Tuning an antibody Fv against a Streptomyces peptidase inhibitor

How does an antibody grip a surface made mostly of loops, where aspartates, basic side chains, exposed backbone and small hydrophobic patches lie side by side? Polar groups that give up water need new partners, and nonpolar groups need a close fit. This site, on a Streptomyces protein of peptidase inhibitor family I36, poses both problems. Every structure and binding change described here comes from a computational model, and none has been measured.

The target sequence: MTSIKIRTFAVALATIGATTLTASSAQAAQQGYDCDTGYVCFYSGPNGTGTRCAWLVDDPDWQGGNIQCNAFSVPRSIYNMGVAGYPDHIAYYQETDYVNRKGCTAPGQYGNLAGTYSIRSHKWHRSC

The starting Fv: VH: EVQLQQSGAELVKPGASVKLSCTASGFTITDAFMHWVKQRPEQGLEWIGRIYPRSGYTKYDPKFQGKATITADTSSNSAYLQLSSLTSEDTAVYYCSREIRPEPLGYWGQGTLVTVSA VL: DIQMTQSPSSLSASLGGKVTITCKASQDIDLFLAWYQHKPGKGPRLLIHYADLLAPGIPSRFSGSGSGRDYSFSISNLEPEDIATYYCLQHDNGSTFGGGTKLEIK

A model of the two together, with the target as the first chain:
């Protein structure tokens, strides 16, 4: 069985206005992104703007608990600062428990997301 | 230096409840998942569940749903395991463990012995 | 829920030799597989994570491999300190230990 991640999500996500760049941390900061080393950061606005939510680990349900990150569901940008170790790729999913993968970023990548889908979970992987 | 200090041994009666603690130092538990694992004498390791203290989200092995309750207190940097309706099958050593990337359950407490005896 | 079948349940081998332990998952766990060493009176020790990555401080005579549902763990150049029980752990979503393999060195 071929991976749903390869066939379905990559085509839809990559062609629906998602824009990601791989650059140095200095270039990301000049573009408005702020994310600490080791974290993945999602932003409610484009270009690293709005509310920032940051994680060191997986999150099986963004809507769980009482922290600020359960207050938004449609992120508009991402910065993967998961450098210095494996796993360092971030997959993000529309449903809880890592179901319905919408996209994936390599370490150092940042950029805008399409803004047309909600995200409920994310998980660190060795590759996209 | 990372440490996970678990509470002391417990001797309890069947039907009672017990609450075990795991206090972290050298890191903040909101950066991690905190896990609980059971080890019965001459038996293997069993994963009980985990908590993500940053959000309070928990996940349990189905065998422990209704038996175990995992909580965290970020102000004391501690995780807890409560076991209810104790029976002799609950006699075991209970470990807490930290998961923080890149290591799944990479650091472990010293274990807490719970003995359930009439 | 994901079940882990670990084989064999026990092993006996000679010093300096090599042993191999296997784990099979009930579904694809996409390399989310770790290996632990457990000795009496101590907490478990992480050896291998993400199928084939050595944990810090673990000697290279320990190795892991596999993908999908099928994973293997090997110890080469067996030493007396390797006497222990070994466990695989899936950590794809939630966690499940394998049944364990008790290693003795003759």
């Amino acid at each position: 069985m071929t991976s749903i991640k390869i066939r379905t999500f990559a085509v839809a996500l990559a062609t629906i206005g998602a824009t990601t760049l791989t650059a140095s941390s200095a270039q990301a900061a000049q573009q408005g992104y702020d994310c600490d080393t080791g974290y993945v950061c999602f932003y409610s606005g484009p270009n690293g703007t709005g509310t920032r939510c940051a994680w060191l680990v997986d999150d099986p349900d963004w809507q769980g608990g009482n922290i600020q990150c359960n207050a938004f569901s449609v992120p508009r940008s991402i910065y993967n600062m998961g450098v210095a170790g494996y796993p360092d790729h971030i997959a993000y999913y529309q449903e809880t428990d890592y179901v319905n993968r919408k996209g994936c970023t390599a370490p150092g990548q940042y950029g805008n997301l399409a803004g047309t889908y909600s995200i409920r979970s994310h998980k660190w992987h060795r590759s996209c | 230096e990372v440490q996970l200090q678990q509470s002391g041994a417990e001797l309890v009666k069947p039907g009672a409840s017990v609450k075990l603690s795991c206090t972290a130092s050298g890191f903040t538990i909101t950066d991690a998942f905190m896990h609980w694992v059971k080890q019965r004498p001459e038996q293997g390791l069993e994963w009980i569940g985990r908590i993500y203290p940053r959000s309070g989200y928990t996940k349990y092995d189905p065998k422990f749903q209704g038996k175990a309750t995992i909580t965290a207190d970020t102000s004391s940097n501690s995780a807890y395991l409560q076991l209810s309706s104790l029976t002799s099958e609950d006699t075991a050593v209970y470990y807490c463990s930290r998961e923080i990337r890149p290591e799944p359950l990479g650091y472990w407490g010293q274990g807490t012995l719970v003995t359930v005896s009439a | 829920d994901i079940q882990m079948t670990q084989s064999p349940s026990s092993l006996s081998a000679s010093l300096g030799g090599k042993v191999t332990i296997t784990c099979k998952a009930s579904q694809d766990i996409d390399l989310f597989l770790a290996w632990y060493q457990h000795k009496p009176g101590k907490g478990p020790r992480l050896l291998i994570h993400y199928a084939d990555l050595l944990a810090p401080g673990i000697p290279s005579r320990f190795s892991g491999s596999g993908s999908g549902r099928d994973y293997s763990f090997s110890i080469s150049n067996l030493e007396p300190e390797d006497i222990a029980t070994y466990y695989c752990l899936q950590h794809d979503n939630g966690s499940t230990f394998g049944g364990g393999t008790k290693l003795e060195i003759k």

H: marks heavy-chain residues and L: light-chain residues, while target residues have no prefix. Numbering is sequential along each chain rather than following an antibody scheme. Each mutant is made from, and compared with, the best design so far, called the incumbent.

1. L:F32Y, in CDR-L1, is expected to reduce affinity sharply. The phenylalanine rests against K123 and H125. Tyrosine keeps that packing and adds hydrogen bonds to H125 and the W124 backbone, but elsewhere H:R54, H:R101 and L:L53 lose packing. Accommodating the hydroxyl may disturb the wider fit, though the contacts do not fully explain so large a penalty. The starting Fv remains the incumbent.

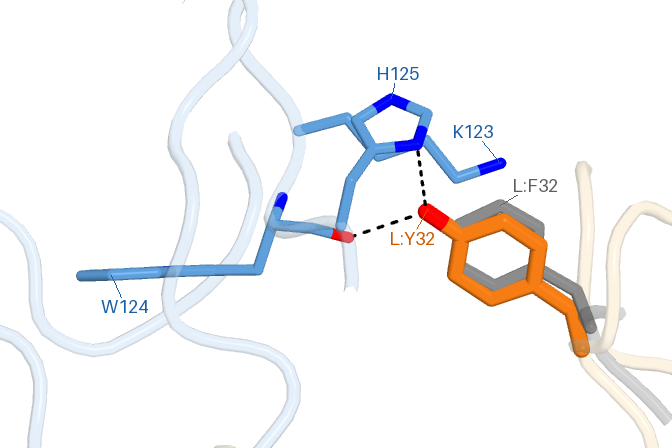
L:F32Y beside K123, W124 and H125, with the old side chain gray, the new one orange and target residues blue. In every panel, a dashed line is a polar contact in that particular model; the description keeps to bonds found in a majority of the models.

2. With L:Y50R, in CDR-L2, the modelled interaction gets much weaker. The tyrosine lies against P87 and R126 and makes a backbone hydrogen bond with R126. The mutant has no reliable pose, but placing a positive charge beside the target's arginine is a plausible cause.

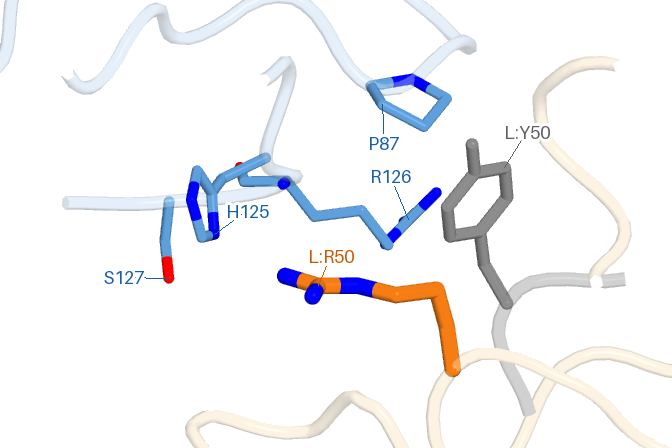
L:Y50R with P87, H125, R126 and S127.

3. H:R54L, in CDR-H2, is predicted to bind more weakly. Arginine hydrogen-bonds to the A54 backbone and packs against I67. Leucine has no side-chain donor and only grazes G65, N66 and I67, while neighbouring H:S55 loses its backbone hydrogen bond with G65. Arginine's reach and polar tip seem to hold this loop in place.

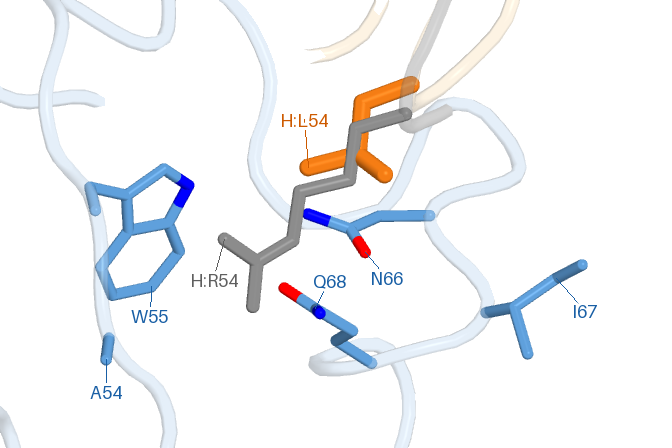
H:R54L with A54, W55, N66, I67 and Q68.

4. H:Y52E, also in CDR-H2, is expected to reduce affinity greatly. The tyrosine sits against V57 and D59, and the glutamate version yields no dependable complex. A carboxylate here would face the acidic stretch of D58, D59 and D61, so repulsion is likely.

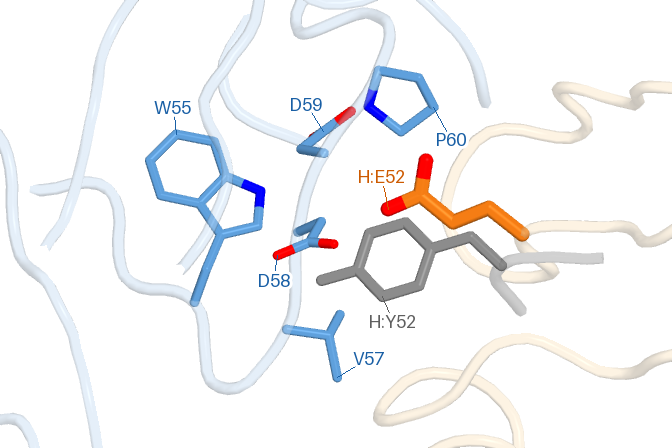
H:Y52E with W55, V57, D58, D59 and P60.

5. L:Y50M is predicted to bind more tightly and becomes the incumbent. Methionine keeps the tyrosine's packing on P87 and R126 and the backbone hydrogen bond. Since the partners are unchanged, the contacts do not explain the gain. A flexible, neutral chain may settle better here than a rigid ring, without the charge that arginine brings.

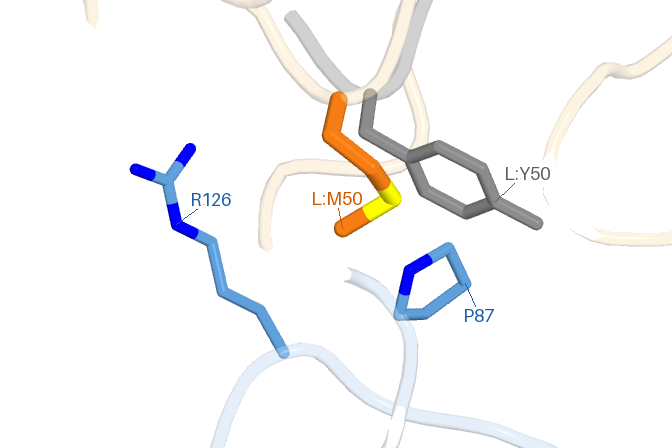
L:Y50M with P87 and R126.

6. For H:E99I, in CDR-H3, the modelled interaction becomes far weaker. The glutamate lies near D58, an apparently unfavorable pairing of like charges. Isoleucine removes it but scarcely reaches V57. Although H:R101 and H:P102 gain packing, H:Y52 leaves V57, and the hydrogen bonds from H:R54 to A54 and from H:Y57 to D97 disappear. The glutamate may help organize the binder's loops, so an apparent charge conflict is not always worth removing.

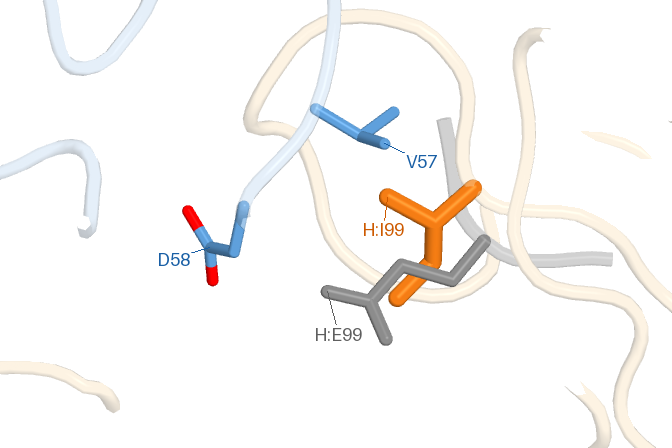
H:E99I with V57 and D58.

7. L:L53Q, in CDR-L2, leaves predicted affinity about the same. Leucine touches Y86 and R126, whereas glutamine keeps only Y86, which L:M50 now also meets. The leucine's contact with R126 appears dispensable, but with nothing gained the incumbent stays.

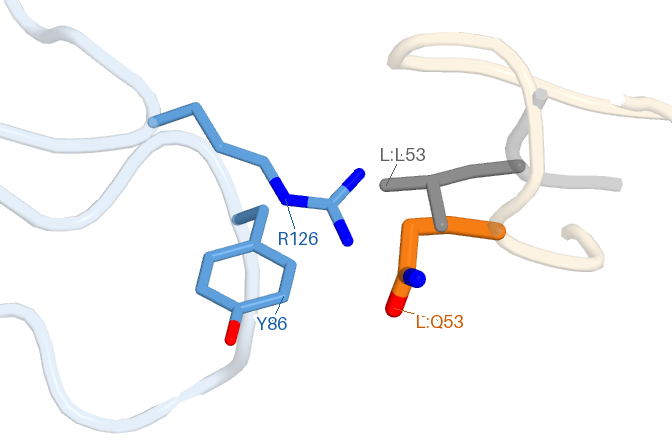
L:L53Q with Y86 and R126.

8. H:Y52H is expected to enhance affinity and joins L:Y50M in the incumbent. Where tyrosine packed on V57 and D59, histidine packs on D59 and P60 and hydrogen-bonds to the D58 backbone. H:R50 and H:K59 also form salt bridges with D97, while H:Y57 loses its hydrogen bond there. A smaller ring that can donate a hydrogen bond seems to suit this acidic loop better than either tyrosine or glutamate.

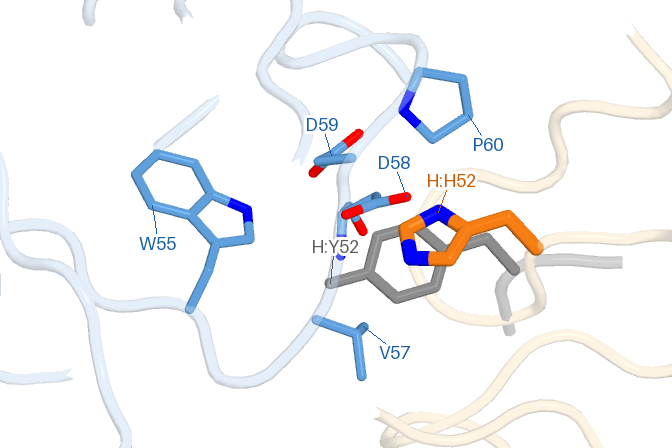
H:Y52H with W55, V57, D58, D59 and P60.

9. L:F32V is predicted to bind much more weakly. Valine makes no lasting contact with the target, giving up the ring's packing on K123 and H125. Nearby, L:D30 loses a hydrogen bond to H125, and the H:R50 salt bridge also goes. The short, branched side chain probably cannot span the gap.

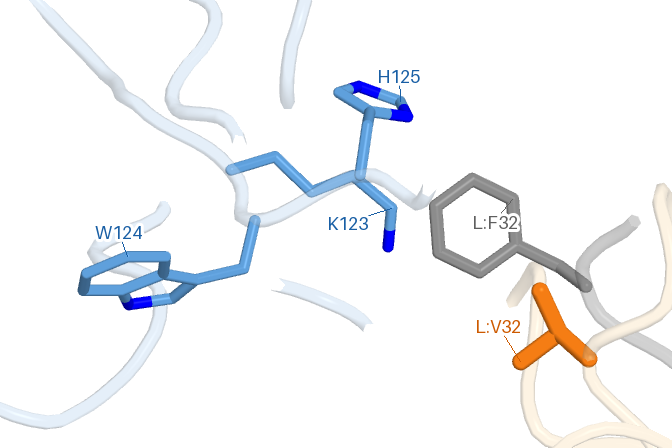
L:F32V with K123, W124 and H125.

10. H:Y57F, in CDR-H2, makes little difference to the modelled interaction. Phenylalanine covers P60, D61 and D97 just as tyrosine does, suggesting that the hydroxyl contributes little in this incumbent. The tyrosine is retained.

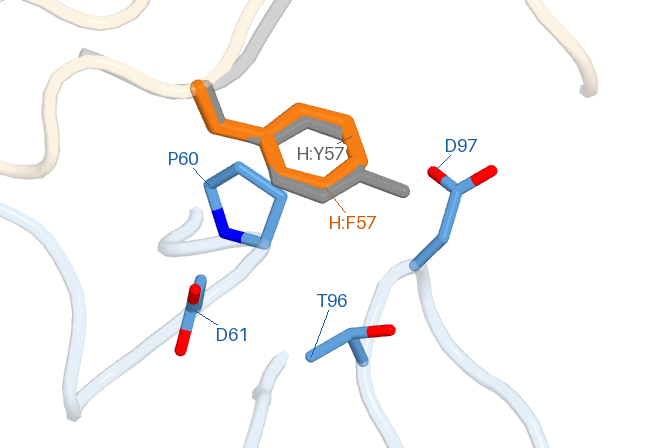
H:Y57F with P60, D61, T96 and D97.

11. H:F33I, in CDR-H1, is expected to reduce affinity. The phenylalanine lies across D58 and P60, while isoleucine meets only V57, and H:H52 shifts its packing from D59 to D58. A broad, flat ring probably covers this loop in a way that a branched chain cannot.

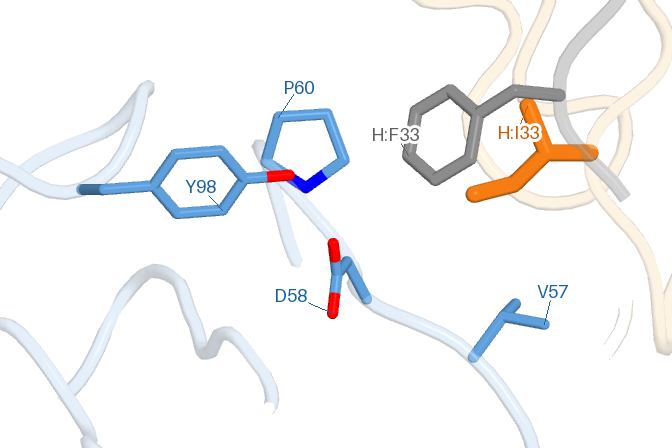
H:F33I with V57, D58, P60 and Y98.

12. With H:R101L, in CDR-H3, the modelled interaction weakens drastically. The arginine packs against P87 and W124 and hydrogen-bonds to the backbone of G38, L56 and P87. No trustworthy pose emerges for leucine. It is shorter and cannot donate to backbone carbonyls, so the binder presumably loses an anchor.

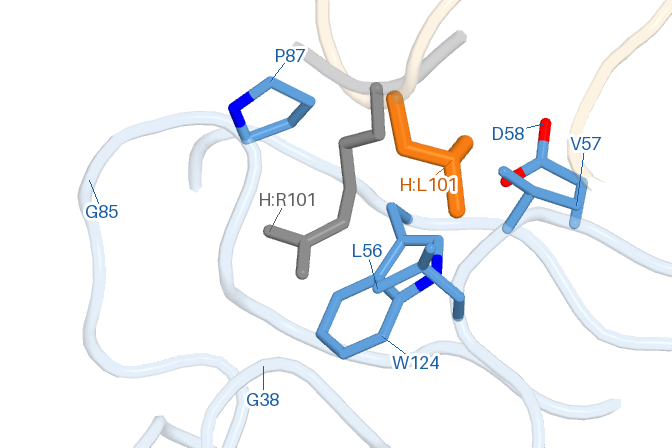
H:R101L laid onto the incumbent's pose, with G38, L56, V57, G85, P87 and W124.

13. L:F32L is predicted to bind far more weakly. The mutant has no convincing placement, so what becomes of the packing on K123 and H125 is uncertain. Taken with tyrosine and valine, the result suggests that this spot needs a flat ring with no added hydroxyl, and that hydrophobicity alone is insufficient.

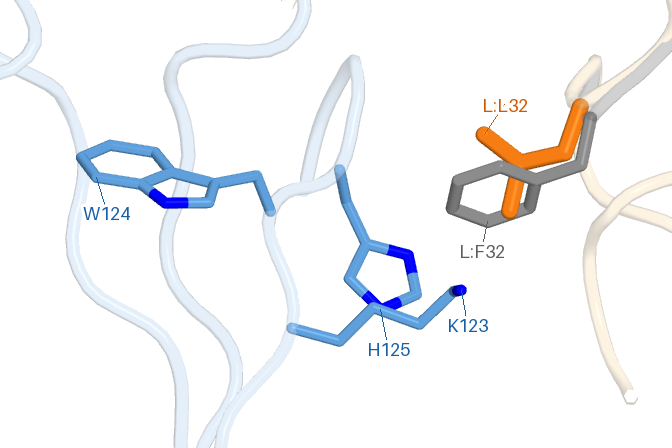
L:F32L laid onto the incumbent's pose, with K123, W124 and H125.

14. H:Y57N leaves expected affinity essentially unchanged, and the incumbent stands. Asparagine keeps P60 but gives up D61 and D97, and the salt bridges from H:R50 and H:K59 to D97 vanish. The position thus seems tolerant. The result also cautions against crediting those salt bridges for the predicted gain from H:Y52H.

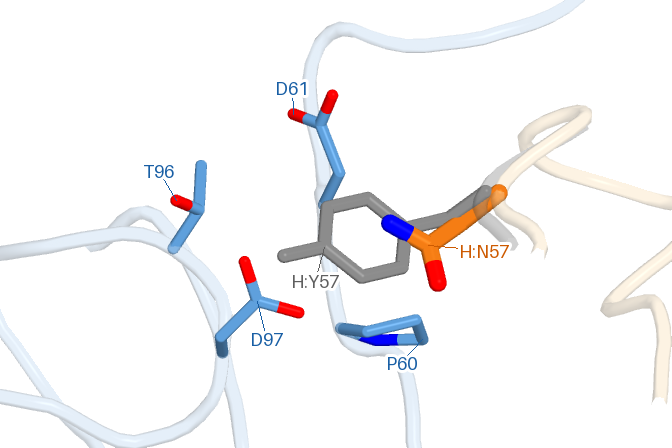
H:Y57N with P60, D61, T96 and D97.

15. H:R101E is expected to reduce affinity severely. No reliable complex is obtained. Glutamate would present acceptors to the backbone carbonyls that arginine serves as a donor. Because neutral leucine also fares badly, losing arginine's reach and hydrogen bonds may be explanation enough, even without the charge reversal.

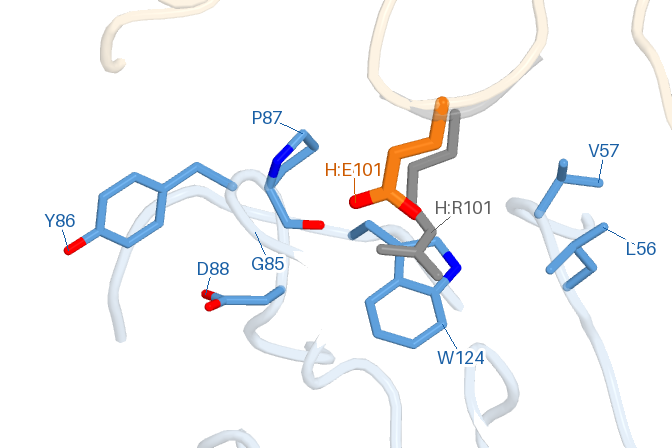
H:R101E laid onto the incumbent's pose, with L56, G85, P87, D88 and W124.

16. With H:P102D, in CDR-H3, the modelled interaction gets stronger, and this mutant becomes the incumbent. Proline only brushes Y86 and P87, and aspartate only brushes Y86, so direct contact does not explain the gain. Next door, H:R101 trades its hydrogen bonds to G38 and L56 for packing and a backbone hydrogen bond at G82. Removing proline's constraint may let the arginine seat better.

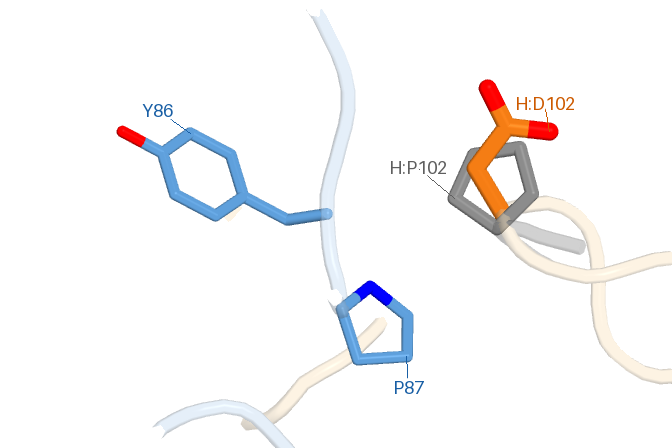
H:P102D with Y86 and P87.

The best design overall carries L:Y50M + H:Y52H + H:P102D. It has a confidently modelled interface and is predicted to bind much more tightly than the starting Fv.

Its sequence: VH: EVQLQQSGAELVKPGASVKLSCTASGFTITDAFMHWVKQRPEQGLEWIGRIHPRSGYTKYDPKFQGKATITADTSSNSAYLQLSSLTSEDTAVYYCSREIRDEPLGYWGQGTLVTVSA VL: DIQMTQSPSSLSASLGGKVTITCKASQDIDLFLAWYQHKPGKGPRLLIHMADLLAPGIPSRFSGSGSGRDYSFSISNLEPEDIATYYCLQHDNGSTFGGGTKLEIK

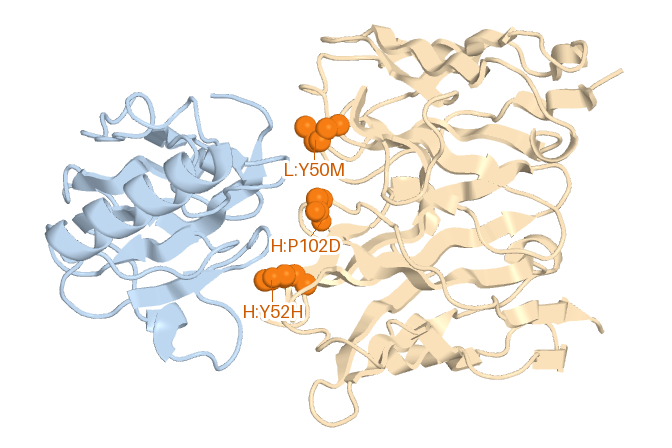
The whole final complex, with the target pale blue, the binder pale orange and side chains that differ from the start as orange spheres.

For this target, the predictions favor arginine at H:101, packed against P87 and W124 and donating hydrogen bonds to exposed backbone, with aspartate preferred to proline beside it at H:102. Along the acidic loop around D58 and P60, they favor phenylalanine at H:33 and a compact donor ring, histidine, at H:52. Arginine at H:54 reaches the A54 backbone, and glutamate at H:99 is worth keeping despite its nearness to D58. On the basic stretch from K123 to R126, they favor phenylalanine at L:32 and a flexible, neutral methionine at L:50. H:57 and L:53 tolerate the replacements tried.

The predictions argue against glutamate facing the acidic loop at H:52, arginine beside R126 at L:50, and leucine or glutamate at H:101. They also disfavor branched aliphatic side chains in place of the rings at H:33 and L:32, and even an added hydroxyl at L:32.